# Side-chain swaps in a minibinder against the copper chaperone PCu(A)C

The target is the copper chaperone PCu(A)C from Alphaproteobacteria.

Target sequence: MKLICMLAAMLLSTSAFAHQFSQGDIKIGHPWSRVTPSAAPVAGAYLTVTNSGSQPDRLTGGSTPIADRIEVHQMTMDDGIARMRPLPDGVEIAAGASVELAPGGIHLMLIKPNQQLIEGSSFKATLEFARAGTVEIEFVVQRNPTVETGSGNEHGGHTP

Starting binder: SSFEEIFQAMLEFIEEFFPDFLGQFEEVYKNAKNEEELEEFFKRFFPENFDLFMAYLKAIKKQQ

All structures and effects described here are model predictions, and none has been checked by experiment.

## The Arg34 patch and the binder's helices

Glu16→Phe, in binder helix 1, ranks lower than the parent (the best design so far, here the starting binder) and is dropped. The glutamate forms a salt bridge with target Arg34 and a hydrogen bond to target Tyr46. Phenylalanine still lies against Arg34 but makes neither bond, and binder Glu15 also loses its bridge to the arginine. The site appears to need a polar partner.

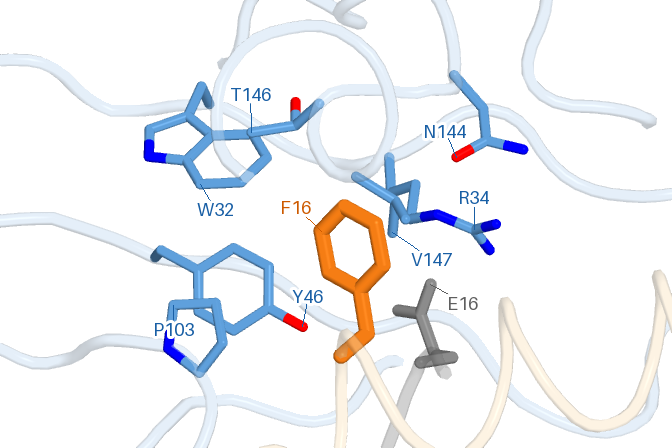
Glu16→Phe near target Arg34 and Tyr46, with the old side chain gray, the new one orange and target residues blue. The close-ups each come from a single predicted structure, whose polar contacts are dashed; the text goes by what most predictions agree on, which may be fewer bonds.

With Glu26→Lys, in helix 2, predicted affinity increases, and this variant becomes the parent. Neither side chain keeps in contact with the target. Binder Glu12 replaces Glu15 as a partner of target Arg34, but that exchange does not clearly explain the gain.

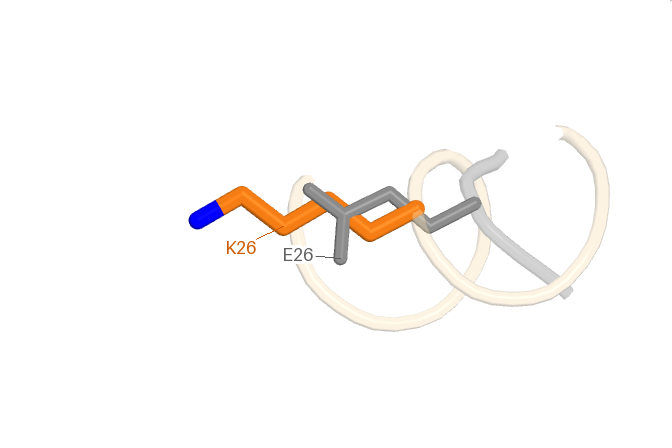
Glu26→Lys, with no target residue near enough to be drawn.

Ala59→Ile, in helix 4, ranks far lower and is discarded. Alanine rests against target Pro37, whereas isoleucine meets Ala39 and Pro41 of the same loop, and binder Gln63 loses its hydrogen bond to target Gln116. The branched side chain probably takes too much room between helix and loop.

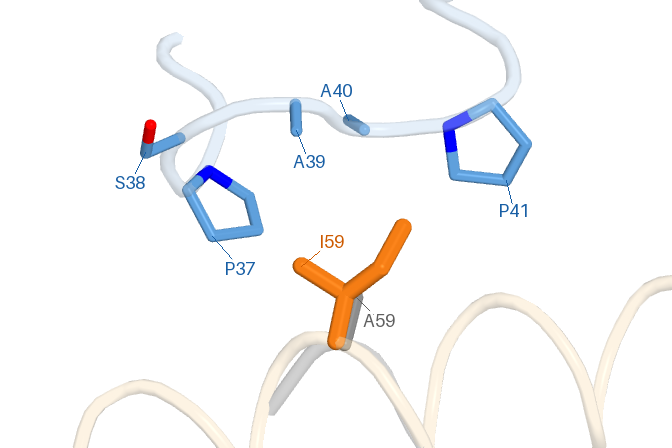
Ala59→Ile beside target Pro37, Ala39 and Pro41, with the old binder overlaid on the new pose.

Glu16→Asp + Phe21→Leu + Asn49→Thr + Gln63→Asp is predicted to bind much more weakly, so the parent stays. Asp16 keeps the salt bridge to target Arg34 but loses the hydrogen bonds to Tyr46 and the Gly44 backbone. Leu21 retains target Met77 and gives up Ala82, while Thr49 lacks asparagine's hydrogen bond to the target's Met84 backbone. Asp63 trades a bond to target Gln116 for another to Ser38. The decrease cannot be assigned to any one swap.

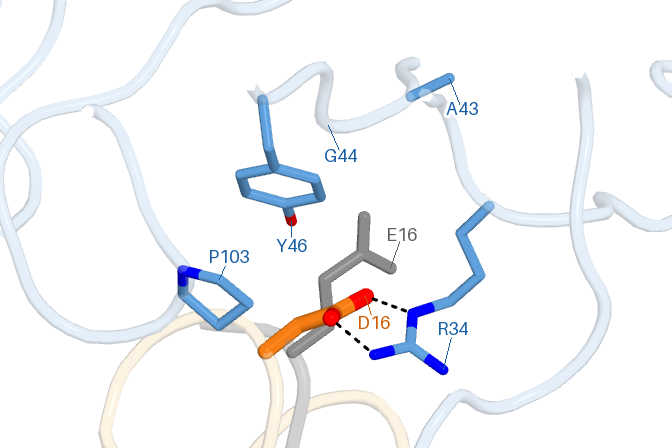
Glu16→Asp near target Arg34, Gly44 and Tyr46.

## The Ile81–Met84 strand and the Pro37 loop

Phe45→Met + Ile60→Thr leaves predicted affinity about unchanged and is not adopted. Binder position 45, in helix 3, bonds to target Ala82 backbone to backbone, which methionine can do as well as phenylalanine. Thr60 only grazes target Pro37, where isoleucine sat firmly. Binder Glu12 and Glu16 lose their bridges to target Arg34, while binder Phe17 gains contact with target Val42.

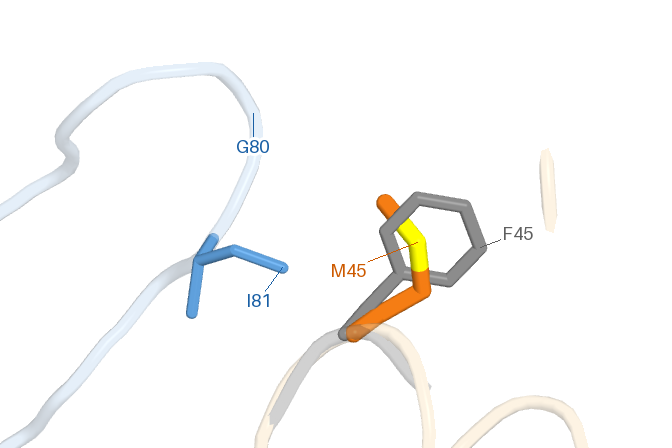
Phe45→Met near target Gly80 and Ile81, with the old binder overlaid on the new pose.

The predicted effect of Arg44→Met, also in helix 3, is negative, and arginine stays. Both side chains make only marginal contact with target Ile81, so local packing does not explain the result. Farther away, binder Glu15 takes over from Glu12 and Glu16 in pairing with target Arg34, and binder Gln63 loses its bond to target Gln116.

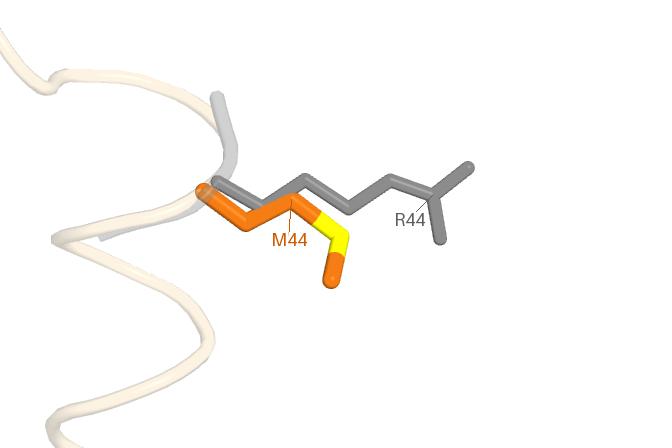
Arg44→Met, with no target residue within drawing range.

Gln63→Met ranks lower and is set aside. Near the end of helix 4, glutamine lies against target Pro37 and hydrogen-bonds to the Ser38 backbone and Gln116. Methionine covers Pro37 and Ser38 but forms neither bond, which suggests that nonpolar contact alone is a poor substitute at this loop.

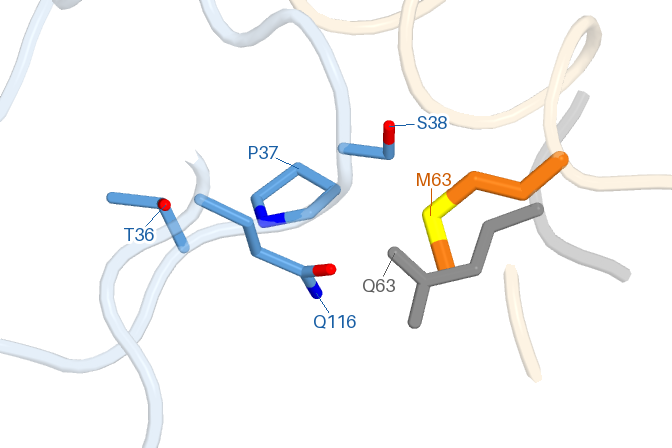
Gln63→Met beside target Pro37, Ser38 and Gln116.

Predicted affinity decreases with Asn49→Arg, leaving the parent in place. From the binder loop after helix 3, asparagine touches target Met84 and hydrogen-bonds to its backbone. Arginine finds no lasting partner. Binder Phe45 and Phe46 gain contacts, but Phe18 loses target Met84 and Phe21 loses target Met77. The short amide may help hold the surrounding rings in position.

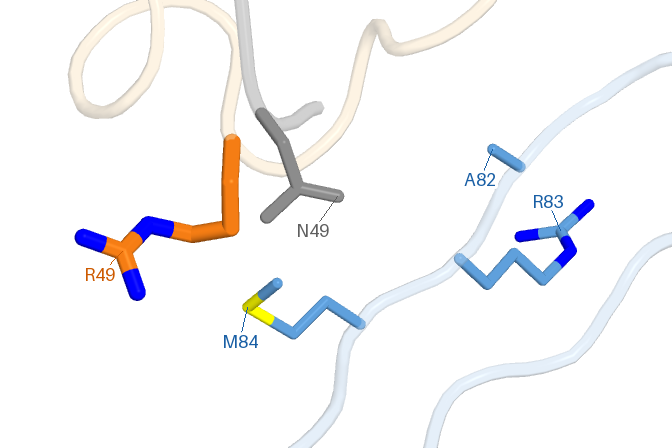
Asn49→Arg next to target Ala82, Arg83 and Met84.

## Polar contacts around Tyr46, Ser38 and Met84

Glu16→Ser + Gln63→Asp is predicted to bind more tightly and becomes the parent. Ser16 gives up glutamate's salt bridge, yet hydrogen-bonds to target Arg34 and, through its backbone, to Tyr46. Binder Glu15 replaces Glu12 in pairing with Arg34, and binder Phe17 gains contact with target Val42 and Gly44, perhaps because serine leaves more room. Asp63 again trades the bond to target Gln116 for an added one to Ser38. Neither swap can be credited alone, and Asp63 also appears in the much lower-ranked variant containing Asp16.

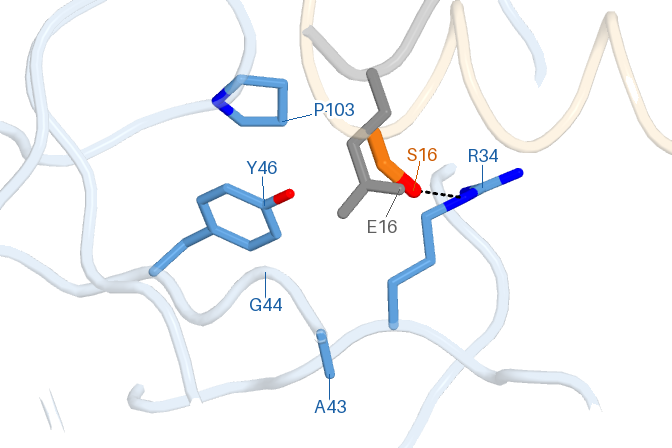
Glu16→Ser near target Arg34, Gly44 and Tyr46.

Asn49→Ser ranks far below the new parent and is dropped. Serine is polar, but it hardly reaches target Met84 and loses the hydrogen bond to its backbone. No other contact changes, so the large decrease probably reflects how well asparagine's length and amide group fit this strand edge.

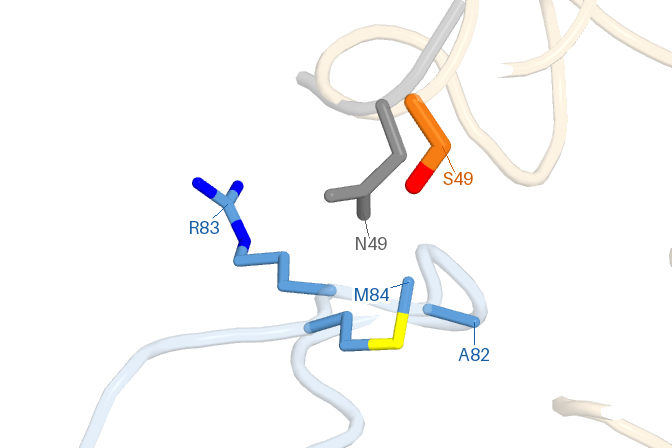
Asn49→Ser beside target Arg83 and Met84.

For Ala59→Trp + Asp63→Gln the predicted effect is negative, and neither swap is kept. Alanine sits against target Pro37 and Ala39, while tryptophan spreads over Val35, Thr36 and Pro37, and the binder shifts on the target. Gln63 makes none of aspartate's contacts with target Pro37 and Ser38. Binder Asn49 loses its bond to target Met84, and binder Phe17 leaves target Gly44 and His107. Crowding at position 59 would agree with the isoleucine result, although this pair does not isolate it.

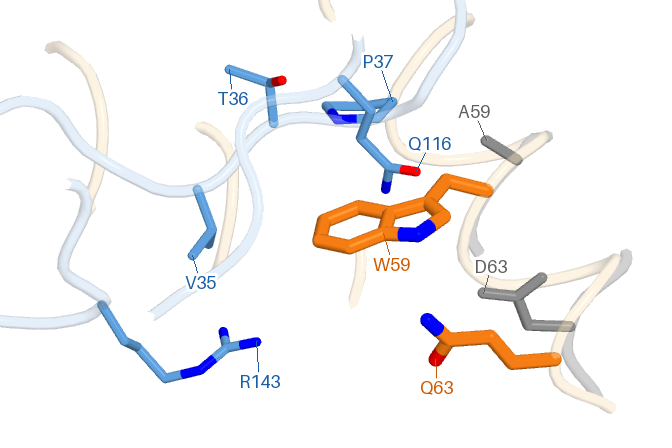
Ala59→Trp + Asp63→Gln near target Val35, Thr36 and Pro37, with the old binder overlaid on the new pose.

Ser16→Val + Gly23→Ser is predicted to bind more weakly and is not carried forward. Valine touches target Arg34 but lacks the hydrogen bonds to Arg34 and Tyr46. Binder Phe17 loses target Gly44 and His107, and binder Glu12 loses a salt bridge to target Arg143. Position 23, in helix 2, stays clear of the target. The polar losses echo the Phe16 variant, though replacing glycine could also affect the fold.

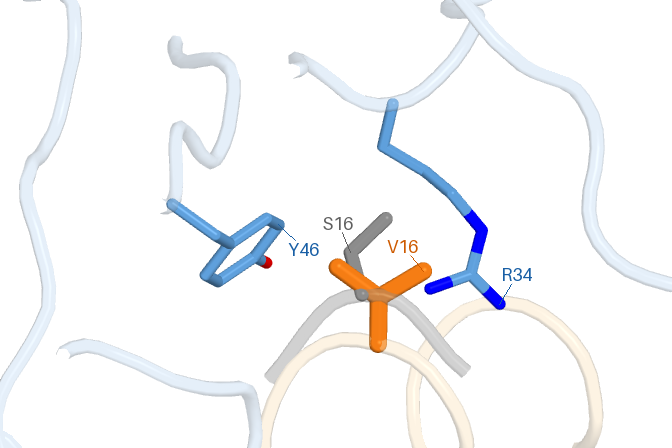
Ser16→Val near target Arg34 and Tyr46.

## Helix 1 and the binder loops

Phe7→Tyr + Asp20→Gln + Glu48→Asp + Ile60→Val ranks higher, and all four swaps pass into the parent. Position 7 has no stable target contact before or after. Gln20, in the loop following helix 1, reaches target Met77 and hydrogen-bonds to the Gly104 backbone, where aspartate had no partner. The shorter Asp48 keeps the salt bridge to target Arg83 but loses Arg85, and Val60 preserves contact with target Pro37. Binder Glu12 and Phe17 also settle against target Arg143 and Ala43, respectively. Gln20 is a plausible contributor, but it is not tested alone.

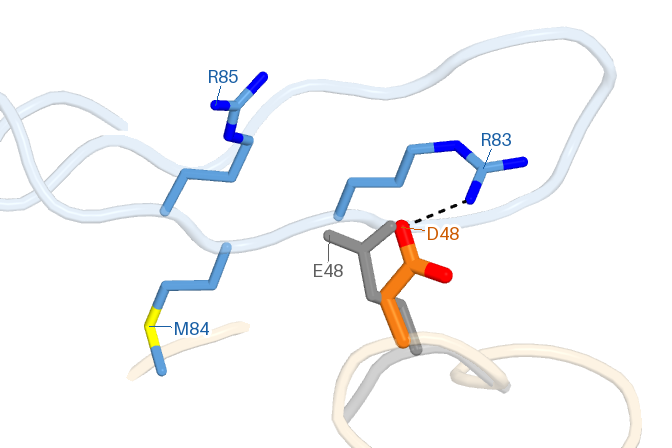
Glu48→Asp beside target Arg83, Met84 and Arg85.

Gln8→Arg + Phe17→Tyr ranks about level with the parent, which is retained. Arg8 brushes target Val147 and Glu148, where glutamine had no contact. At the end of helix 1, Phe17 sits among target Val42, Ala43, Gly44, Met84, His107 and Met109. Tyrosine adds a hydrogen bond to the Gly44 backbone but loses Val42 and Ala43, changes that may offset each other.

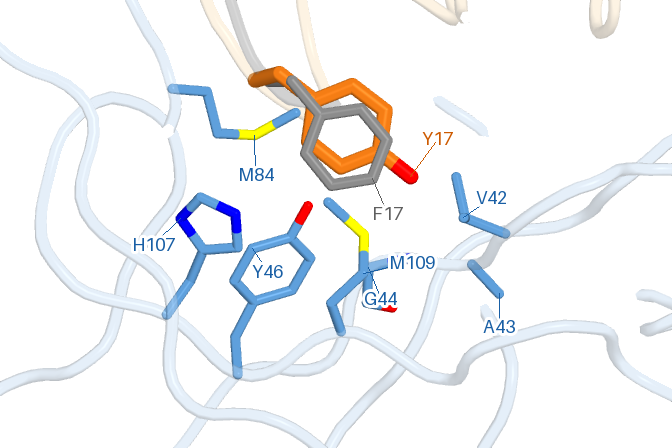
Phe17→Tyr among target Val42, Gly44, Met84, His107 and Met109.

Predicted affinity decreases sharply with Phe45→Tyr + Asn49→Gln, and the pair is discarded. Tyr45 keeps the backbone bond to target Ala82. Gln49 still touches target Met84 but no longer bonds to its backbone, suggesting that an amide one carbon farther out is poorly placed. The other swaps of Asn49 make it the likelier cause, without ruling out tyrosine.

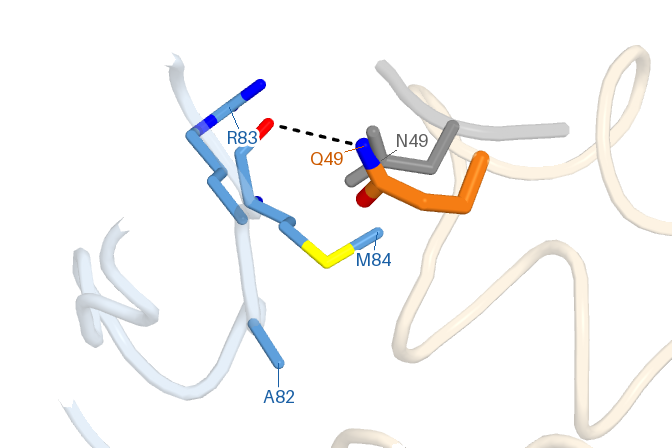
Asn49→Gln next to target Ala82, Arg83 and Met84.

Glu12→Gln + Pro19→Ala ranks lower, so both original residues stay. Neutral Gln12 loses the salt bridge and packing with target Arg143 and only skims Arg34 and Pro37. In the binder loop, Ala19 keeps target Pro103 but loses Gly104, and the adjacent Gln20 moves from target Met77 to Met75. Either the missing charge or a more flexible loop could be responsible.

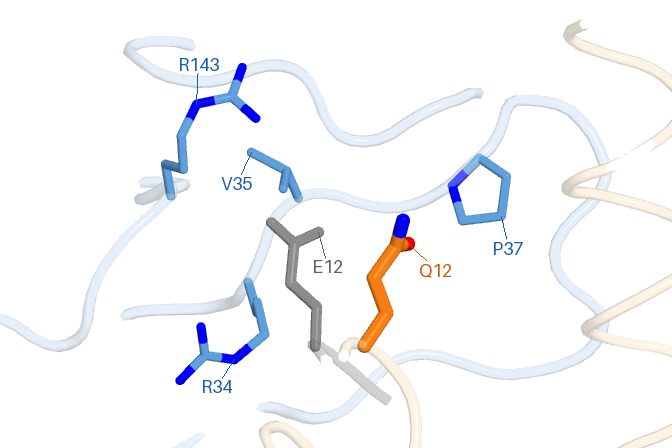
Glu12→Gln near target Arg34, Pro37 and Arg143.

Phe18→Leu + Leu52→Val has an essentially neutral predicted effect and is not taken up. Leu18 retains target Met75 but loses Ala82 and Met84, and Val52, in helix 4, has only a light hold on target Pro41 and Val42, both of which leucine covered. Binder Phe46 gains contact with Met84, which may partly compensate for the smaller side chains.

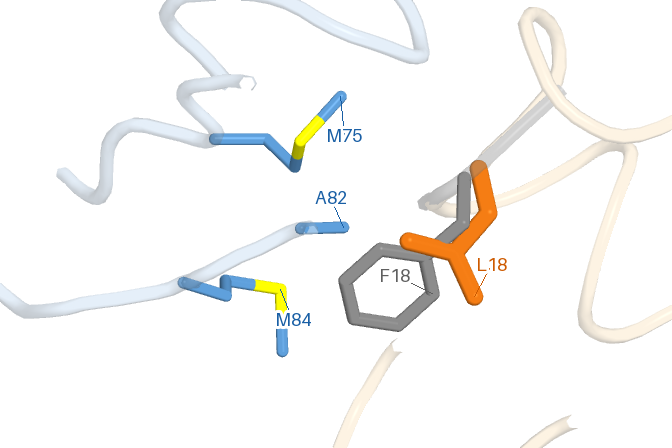
Phe18→Leu near target Met75, Ala82 and Met84.

Gln8→Asn is predicted to bind more weakly, and glutamine remains. Neither residue has a persistent target contact, and the only other change is that binder Glu12 no longer lies against target Arg143. The contacts explain little here, although asparagine's lower helix propensity could unsettle helix 1.

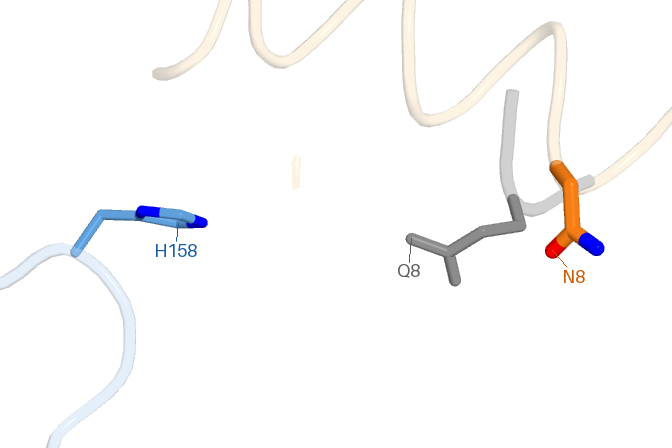
Gln8→Asn with target His158.

## The interface as a whole

The best design carries Phe7→Tyr + Glu16→Ser + Asp20→Gln + Glu26→Lys + Glu48→Asp + Ile60→Val + Gln63→Asp. It ranks far higher than the starting binder, and its interface is predicted with confidence.

Final binder: SSFEEIYQAMLEFIESFFPQFLGQFKEVYKNAKNEEELEEFFKRFFPDNFDLFMAYLKAVKKDQ

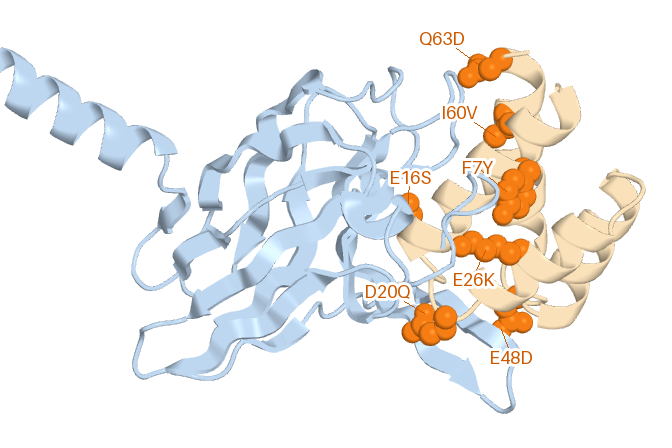
The final complex, with the target pale blue, the binder pale orange and side chains that differ from the start shown as orange spheres.

The predictions favor a hydrophobic center with well-placed polar groups around it. Binder Phe17 fills the site between target Val42, Met84, His107 and Met109, while binder Phe18, Phe21 and Phe46 cover target Met75, Met77 and Ala82. There is some latitude, since variants containing Tyr17 or Leu18 rank level with their parent.

The clearest preference is for asparagine at binder position 49, bonded to the target's Met84 backbone. Every variant replacing it loses that bond and ranks lower, usually far lower. Along the same target strand, the best design keeps a backbone bond from position 45 to Ala82 and an acid at position 48 facing Arg83.

At target Arg34 and Tyr46, the predictions favor a binder residue 16 that hydrogen-bonds to both, as glutamate and serine do, and disfavor variants with hydrophobic side chains there. Binder Glu12 and Glu15 supply charge for target Arg143 and Arg34, while binder Pro19 and Gln20 meet the target's Pro103–Gly104 loop.

Against the target loop from Pro37 to Pro41, the predictions favor a small alanine at binder position 59 and a polar residue at 63 that bonds to Ser38. The changes to avoid are added bulk at 59, nonpolar side chains at 16 or 63, and replacement of Asn49.